# Substitutions in a minibinder against a putative holo-[acyl-carrier-protein] synthase

The target was a putative holo-[acyl-carrier-protein] synthase from Erysipelotrichaceae.

Target sequence: MLGVDIVDMLRIDLEKPIISHVLTQPEIAEFSSKHTTTQKKQYFAGRFAAKEAIFKATQDKDYLQYSILNDESGKPYIKDHPELEVSISHDANIAIAIVQDTSHK

Starting binder sequence: SSPAEDEARQARIRRQIRSIFRTARSIEELVRRMIRFVRRVRRNKNFRPFRRVLLKFFKYLRSLARNLGEREIARLAAELVALLSQ

Here is the predicted structure of the unmutated complex.
């Protein structure tokens, strides 16, 4: 199953409490390590798009069940979910994510 | 047009792309609607900034669809990639 989603980075308000409703604690650690507001918005938009894509691929809307972390090369992966493959792209103030659930063909 | 008008037009295009992604009931429908949308806007200077991110995304989707044997999605993604590459 494939899921896709897109997020408008310009509509993100980092002063709202939504961050802890979407990001897991390990993701918050990565988010907090970003040096600029733009980098933080880009990170959050990407993870939000990816979690919406996970929902579309798996029918599971529990954002906090999935930690989407960067490996040493900066490539995103979904911790403890090797059946889920993820790709996140950013440009032009949008983030686009695609998730593949390989557990059922 | 002024920079403020360009920014407003780009914001509208972003909303239209987002609407397609959020309201399509399948990946096939999403790609079909994106093809129609891109045909309408690809010569608009305010669409140009979105071209690269969309091209990267649909090339990736094309590759995944081919690997999964999703023939119609792969065909539609290839059509969209060709359109975005013009």
């Amino acid at each position: 199953m494939l899921g896709v989603d897109i997020v408008d980075m310009l509509r993100i308000d980092l002063e709202k409490p939504i961050i802890s409703h979407v990001l897991t604690q390990p993701e918050i650690a990565e988010f907090s390590s970003k040096h600029t507001t733009t980098q933080k918005k880009q990170y959050f938009a990407g993870r939000f798009a990816a979690k919406e894509a996970i929902f579309k691929a798996t029918q599971d809307k529990d954002y906090l069940q999935y930690s989407i972390l960067n490996d040493e090369s900066g490539k995103p992966y979904i911790k403890d979910h090797p059946e889920l493959e993820v790709s996140i792209s950013h440009d032009a103030n949008i983030a686009i994510a695609i998730v593949q659930d390989t557990s059922h063909k | 047009s002024s920079p403020a008008e360009d920014e407003a037009r780009q914001a509208r295009i972003r909303r239209q792309i987002r609407s397609i992604f959020r309201t399509a009931r399948s990946i096939e429908e999403l790609v079909r609607r994106m093809i129609r949308f891109v045909r309408r806007v690809r010569r608009n200077k305010n669409f140009r900034p979105f071209r690269r991110v969309l091209l990267k995304f649909f090339k990736y989707l094309r590759s995944l669809a081919r690997n999964l044997g999703e023939r119609e999605i792969a065909r539609l993604a290839a059509e969209l990639v060709a359109l975005l590459s013009q």

All structures here were predicted, and every binding outcome was inferred from them rather than measured.

## Leu30Trp

Carrying Leu30Trp, the modelled complex appeared less stable than that of the parent, meaning the best design so far, here the starting binder. Leu30, in the binder's second helix, only grazed target Val4. The candidate could not be placed reliably on the target, so its contacts were unknown, but the large indole ring may have lacked room. Leucine stayed.

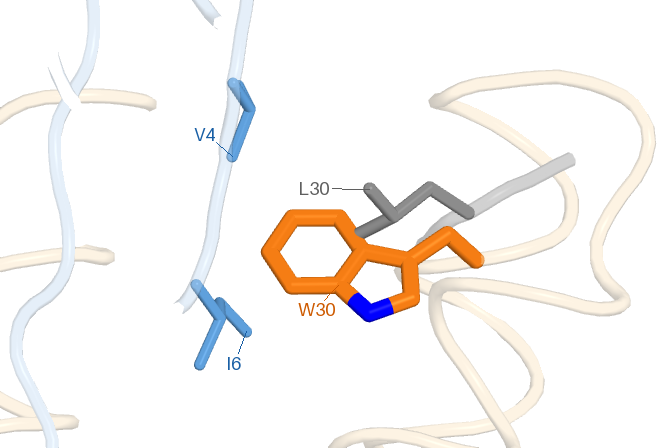
Leu30Trp near target Val4 and Ile6, with the old side chain in gray, the new one in orange and target residues in blue. Each close-up shows one of several predicted models, with close polar atoms joined by dashes; the text follows the consensus of the predictions, so the two can differ.

## Val53Gln

Once Val53Gln was introduced, the binder was predicted to bind more loosely. Val53, in the third helix, nestled against target Ser89, His90, Asp91, Ile94 and Ile96. No dependable arrangement emerged with glutamine, whose longer, polar side chain probably suited this partly hydrophobic site poorly. Valine was retained.

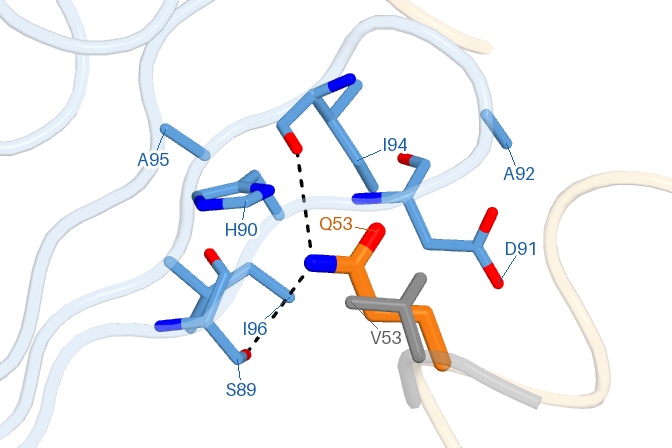
Val53Gln among target Ser89, His90, Asp91, Ile94 and Ile96.

## Arg14Asp

Predicted binding after Arg14Asp deteriorated. Arg14, in the first helix, formed a salt bridge with target Asp8 and lay against target Asn93 and Ile94. The candidate's placement was uncertain, but aspartate would have offered less packing surface and brought a negative charge toward Asp8. The parent was unchanged.

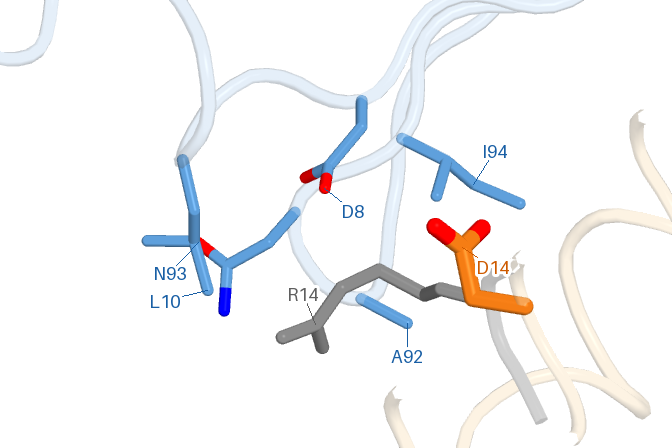
Arg14Asp beside target Asp8, Asn93 and Ile94.

## Arg18Trp

Following Arg18Trp, the complex showed impaired binding in the prediction. Arg18, in the first helix, rested on target Ile6 but sat near the like charge of target Arg11. Tryptophan removed the binder's charge here, yet gave no trustworthy model of the complex. Its bulk may have outweighed any electrostatic relief, and it was dropped.

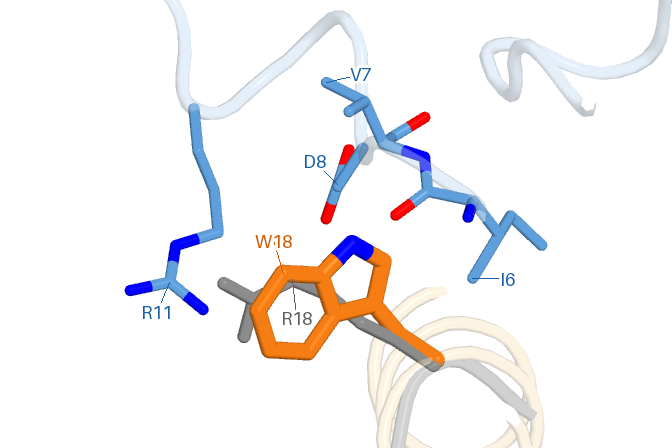
Arg18Trp, overlaid on the parent's pose, near target Ile6, Asp8 and Arg11.

## Ile17Trp

Carrying Ile17Trp, the binder was expected to attach less firmly. Ile17, in the first helix, made only marginal contact with target Ile6. The prediction did not settle on a binding mode with tryptophan, so crowding was only a possible explanation. Isoleucine remained.

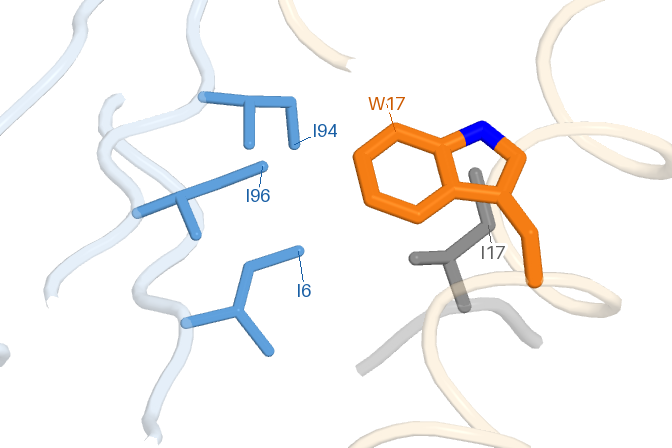
Ile17Trp with target Ile6, Ile94 and Ile96.

## Arg18Val

Taken alone, Arg18Val was predicted to make binding far tighter than the parent's. Valine preserved the first helix's contact with target Ile6 while removing the positive charge near target Arg11. Since tryptophan had also removed that charge and fared worse, the benefit probably required a compact side chain as well as relief from repulsion. This candidate became the parent.

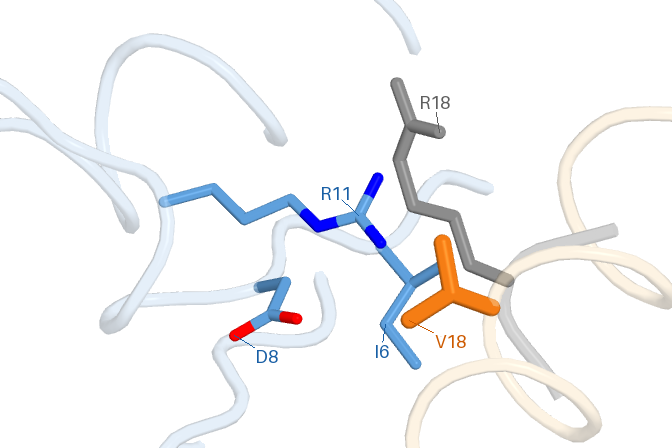
Arg18Val beside target Ile6, Asp8 and Arg11.

## Leu54Arg

With Leu54Arg, the modelled complex appeared far less stable than the parent's. Leu54, in the third helix, just brushed target Ile96, and the arginine candidate had no reliable placement. A charge in hydrophobic surroundings may have disturbed the interface or the binder's own fold. The substitution was discarded.

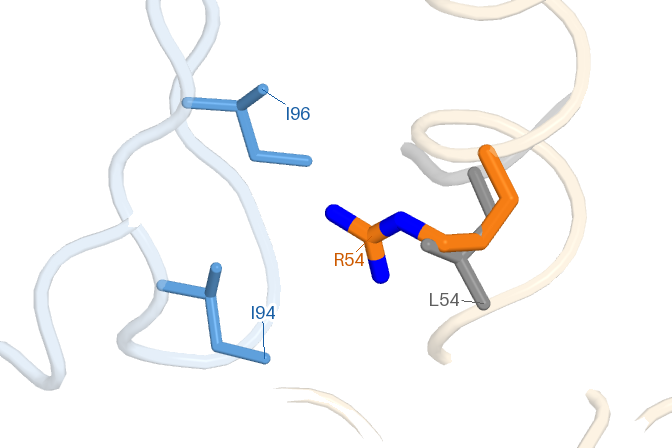
Leu54Arg near target Ile94 and Ile96.

## Leu30Phe

Once Leu30Phe was in place, the binder was predicted to hold the target more loosely. Phenylalanine pressed more fully against target Val4 than leucine had, and binder Phe21 gained contacts with target Val4 and Asp5. However, binder Val53 lost touch with target His90. The ring may have shifted the binder, improving the fit in one place at the expense of another. Leu30 stayed.

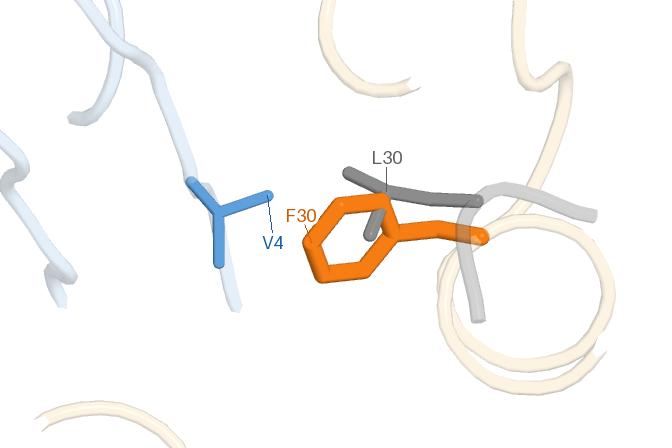
Leu30Phe next to target Val4.

## Tyr60Phe

Computed binding after Tyr60Phe worsened. At this third-helix position, both rings lay against target Ser87 and Ile98, so the contacts did not explain the loss. The comparison suggested some role for the hydroxyl group, and tyrosine was kept.

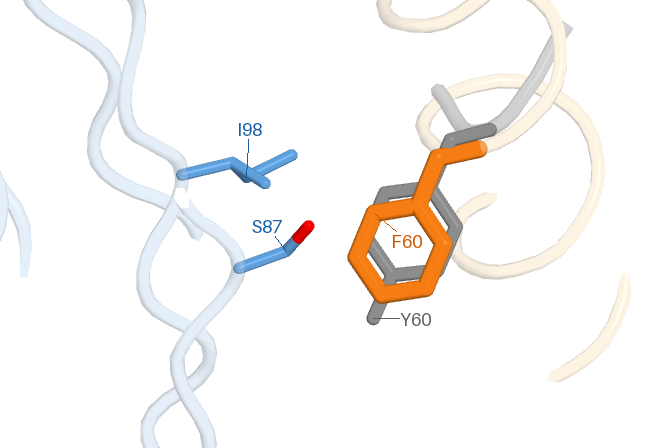
Tyr60Phe with target Ser87 and Ile98.

## Leu64Ala

Following Leu64Ala, the complex showed improved predicted binding. Leu64, in the third helix, had leaned on target Ile98, whereas alanine only skimmed target Leu2 and Gln100. Binder Tyr60 and Asn67 gained hydrogen bonds to target Gln100, while binder Leu68 lost its contact with that residue. Shortening one side chain seemed to let its polar neighbours reach a partner. The new parent carried Arg18Val and Leu64Ala.

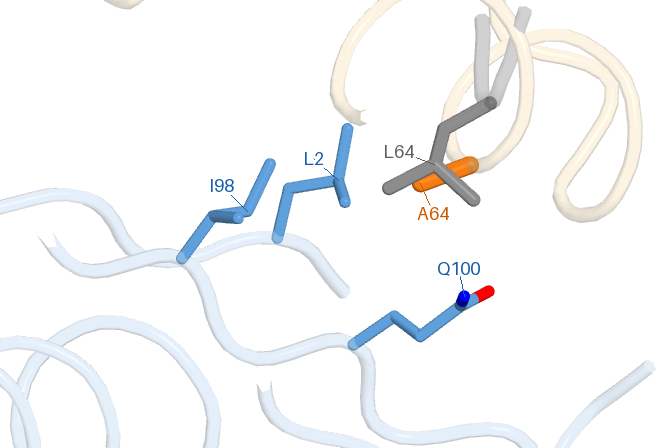
Leu64Ala near target Leu2, Ile98 and Gln100.

## Leu68Arg

Carrying Leu68Arg, the binder was expected to attach about as firmly as the parent. Like leucine, this third-helix arginine touched target Met1 and Leu2. It also reached target Lys105 and hydrogen-bonded to the backbone of target Asp101. Two losses may have offset those gains: the hydrogen bonds from binder Arg22 to the target Ile6 backbone and from binder Asn67 to target Gln100. The parent stood.

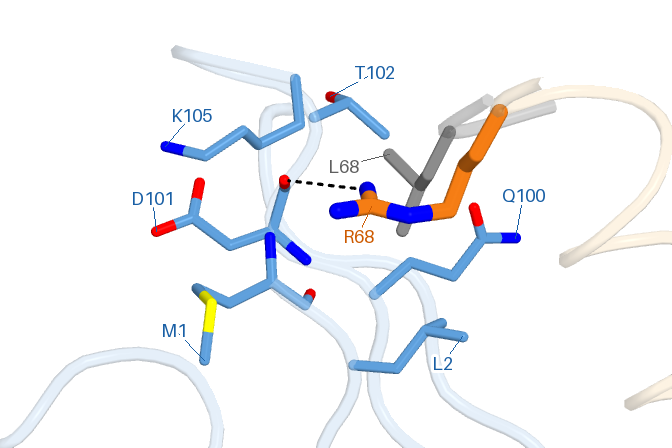
Leu68Arg among target Met1, Leu2, Asp101 and Lys105.

## Phe57Met and Ala64Gln

Taken together, Phe57Met and Ala64Gln, both in the third helix, gave a candidate predicted to bind less tightly. Phe57 had contacted target Val4, Ile96 and Ile98, and methionine traded Val4 for target Ala97. Gln64 hydrogen-bonded to target Gln100, but binder Tyr60 and Asn67 lost their bonds to it. Binder Arg22 also lost its bond to the target backbone, although binder Phe21 and Leu68 gained packing.

Glutamine may have displaced its neighbours from Gln100, but neither substitution was tested alone. Neither was carried forward.

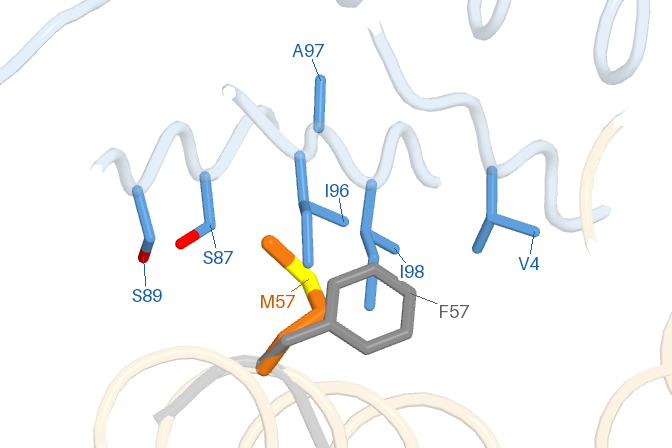
Phe57Met near target Val4, Ile96, Ala97 and Ile98.

## Leu61Ile

Once Leu61Ile was made, the binder was predicted to bind far more loosely. Either isomer met target Ile98 from the third helix. With isoleucine, binder Ala64 settled against target Leu2, but binder Tyr60 and Asn67 lost their hydrogen bonds to target Gln100. Branching closer to the backbone may have nudged the helix out of alignment. Leucine was retained.

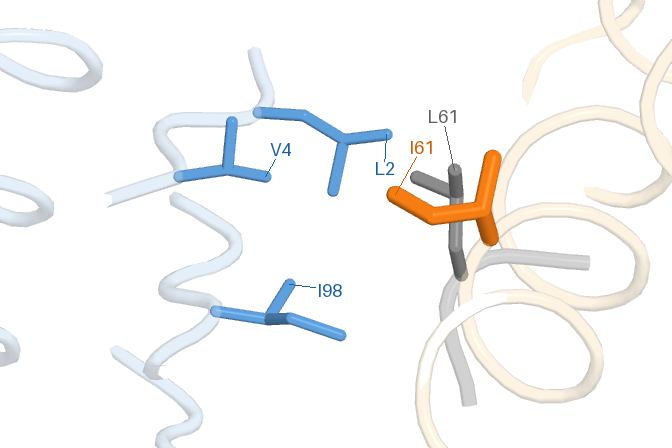
Leu61Ile with target Leu2, Val4 and Ile98.

## Pro49Ala

Modelled binding after Pro49Ala remained comparable. Both residues, in the third helix, scarcely reached target Asp91 and Ala92, which may explain the tolerance. Elsewhere, binder Leu68 picked up a contact with target Thr102, and binder Arg22 lost its bond to the target Ile6 backbone. Proline stayed.

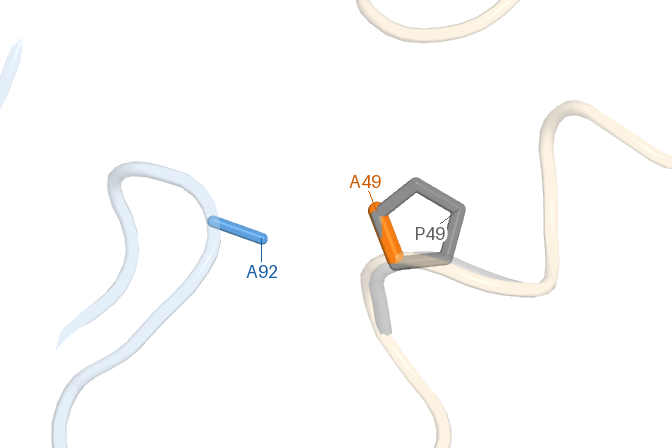
Pro49Ala beside target Ala92.

## Leu30Met

Following Leu30Met, predicted binding was essentially unchanged. Methionine made the same slight contact with target Val4 as leucine. Set against the tryptophan and phenylalanine results, this suggested room for a flexible chain of similar size but not for an aromatic ring. The parent was kept.

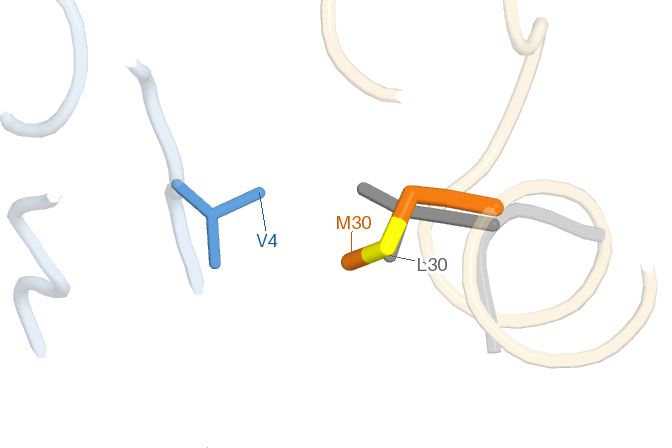
Leu30Met next to target Val4.

## Arg14Asp in the Arg18Val and Leu64Ala background

Following Arg14Asp in this parent, the complex again showed impaired computed binding. This time the model showed aspartate near the like charge of target Asp8. The salt bridge was gone, along with packing against target Leu10, Asn93 and Ile94 and binder Arg22's bond to the target Ile6 backbone. Repulsion and lost packing plausibly both contributed, and arginine remained.

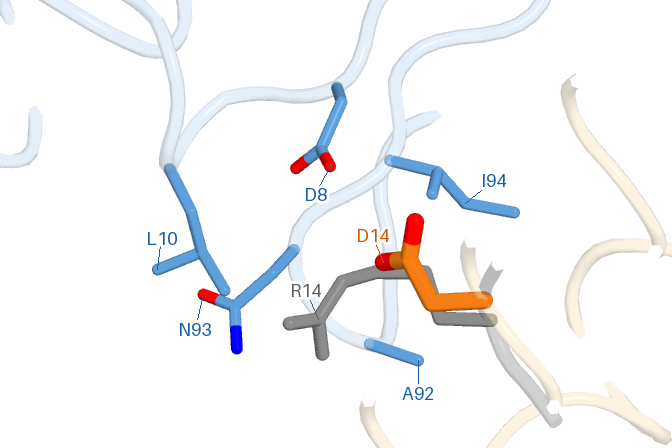
Arg14Asp among target Asp8, Leu10, Asn93 and Ile94.

## Leu68Ile

Carrying Leu68Ile, the binder was expected to attach with about equal firmness. Isoleucine maintained leucine's contacts with target Met1 and Leu2. The exchange that had been so costly at binder position 61 was tolerated here, perhaps because the end of the target chain demanded a less exact shape. It was not adopted.

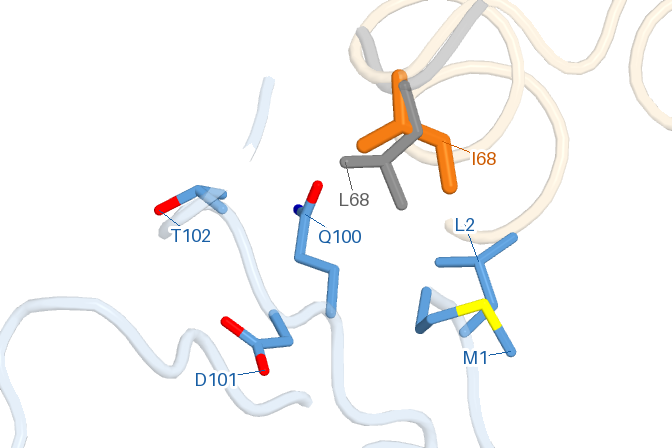
Leu68Ile near target Met1, Leu2 and Gln100.

## Phe57Ser and Leu68Gln

Taken as a pair, Phe57Ser and Leu68Gln were predicted to tighten binding. Gln68 kept the contacts with target Met1 and Leu2 and added hydrogen bonds to target Gln100 and the backbones of Met1 and Asp101. An amide can both donate and accept hydrogen bonds, which suits exposed backbone.

Ser57 touched only target Ile96, giving up Val4 and Ile98. Meanwhile, binder Phe21 gained contact with target Val4, and binder Val53 lost contact with target Ile96. The new bonds may have outweighed the lost packing, but neither substitution could be credited alone. Both passed into the parent.

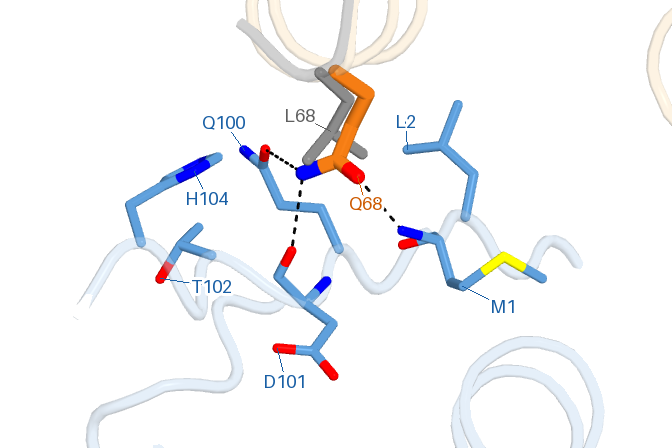
Leu68Gln among target Met1, Leu2, Gln100 and Asp101.

## Arg14Met

Carrying Arg14Met, the modelled complex appeared about as stable as the parent's. Methionine gave up the salt bridge and the contact with target Leu10, but still lay along target Asp8, Asn93 and Ile94. The salt bridge therefore seemed dispensable when a long, neutral side chain supplied packing, which aspartate had not done. Arg14 was kept.

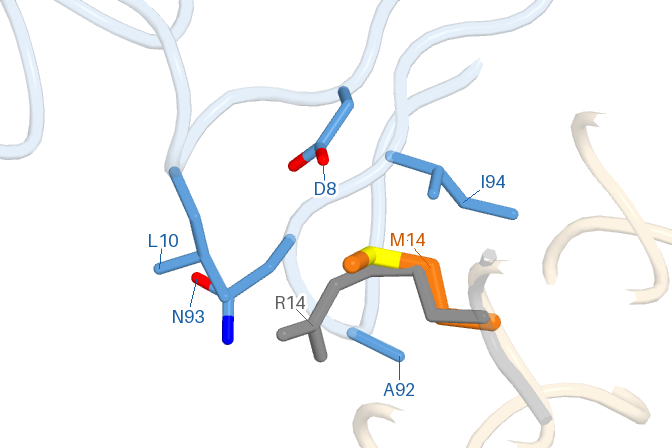
Arg14Met beside target Asp8, Leu10, Asn93 and Ile94.

## The design with Arg18Val, Phe57Ser, Leu64Ala and Leu68Gln

The best design overall carried these four substitutions. Its interface was modelled with confidence, and its predicted binding was far better than the starting binder's.

Final sequence: SSPAEDEARQARIRRQIVSIFRTARSIEELVRRMIRFVRRVRRNKNFRPFRRVLLKSFKYLRSAARNQGEREIARLAAELVALLSQ

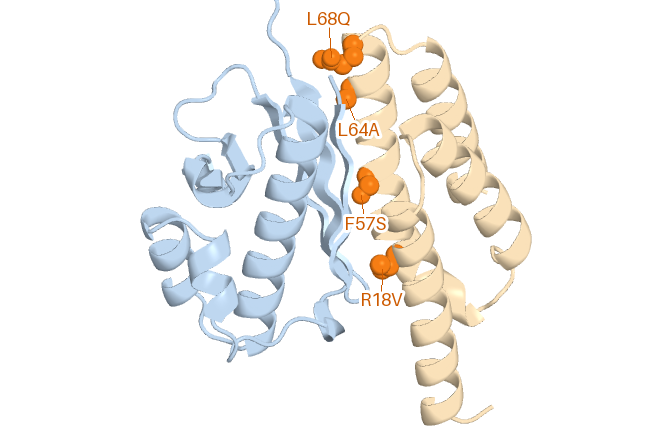
The whole final complex, with the target in pale blue, the binder in pale orange and the Arg18Val, Phe57Ser, Leu64Ala and Leu68Gln side chains as orange spheres.

The predictions favored a binder that covered the target's hydrophobic strand residues, including Val4, Ile6, Ile94, Ile96 and Ile98, using Val18, Phe21, Ile27, Val53, Tyr60 and Leu61. Position 18 did best with a compact, uncharged side chain, and position 14 with a long one, either arginine or methionine. Polar contacts completed the interface: binder Arg52 paired with target Asp91, and binder Tyr60, Asn67 and Gln68 hydrogen-bonded to target Gln100 around a small Ala64. Ser57 and Gln68 were supported only as a pair, and binder positions 21, 27, 52 and 67 were never varied.

On the binder, the predictions argued against a negative charge at position 14, tryptophan at 17 or 18, aromatic rings at 30, glutamine at 53 and loss of the hydroxyl at 60. Most strongly, they favored keeping leucine over arginine at 54 and over isoleucine at 61.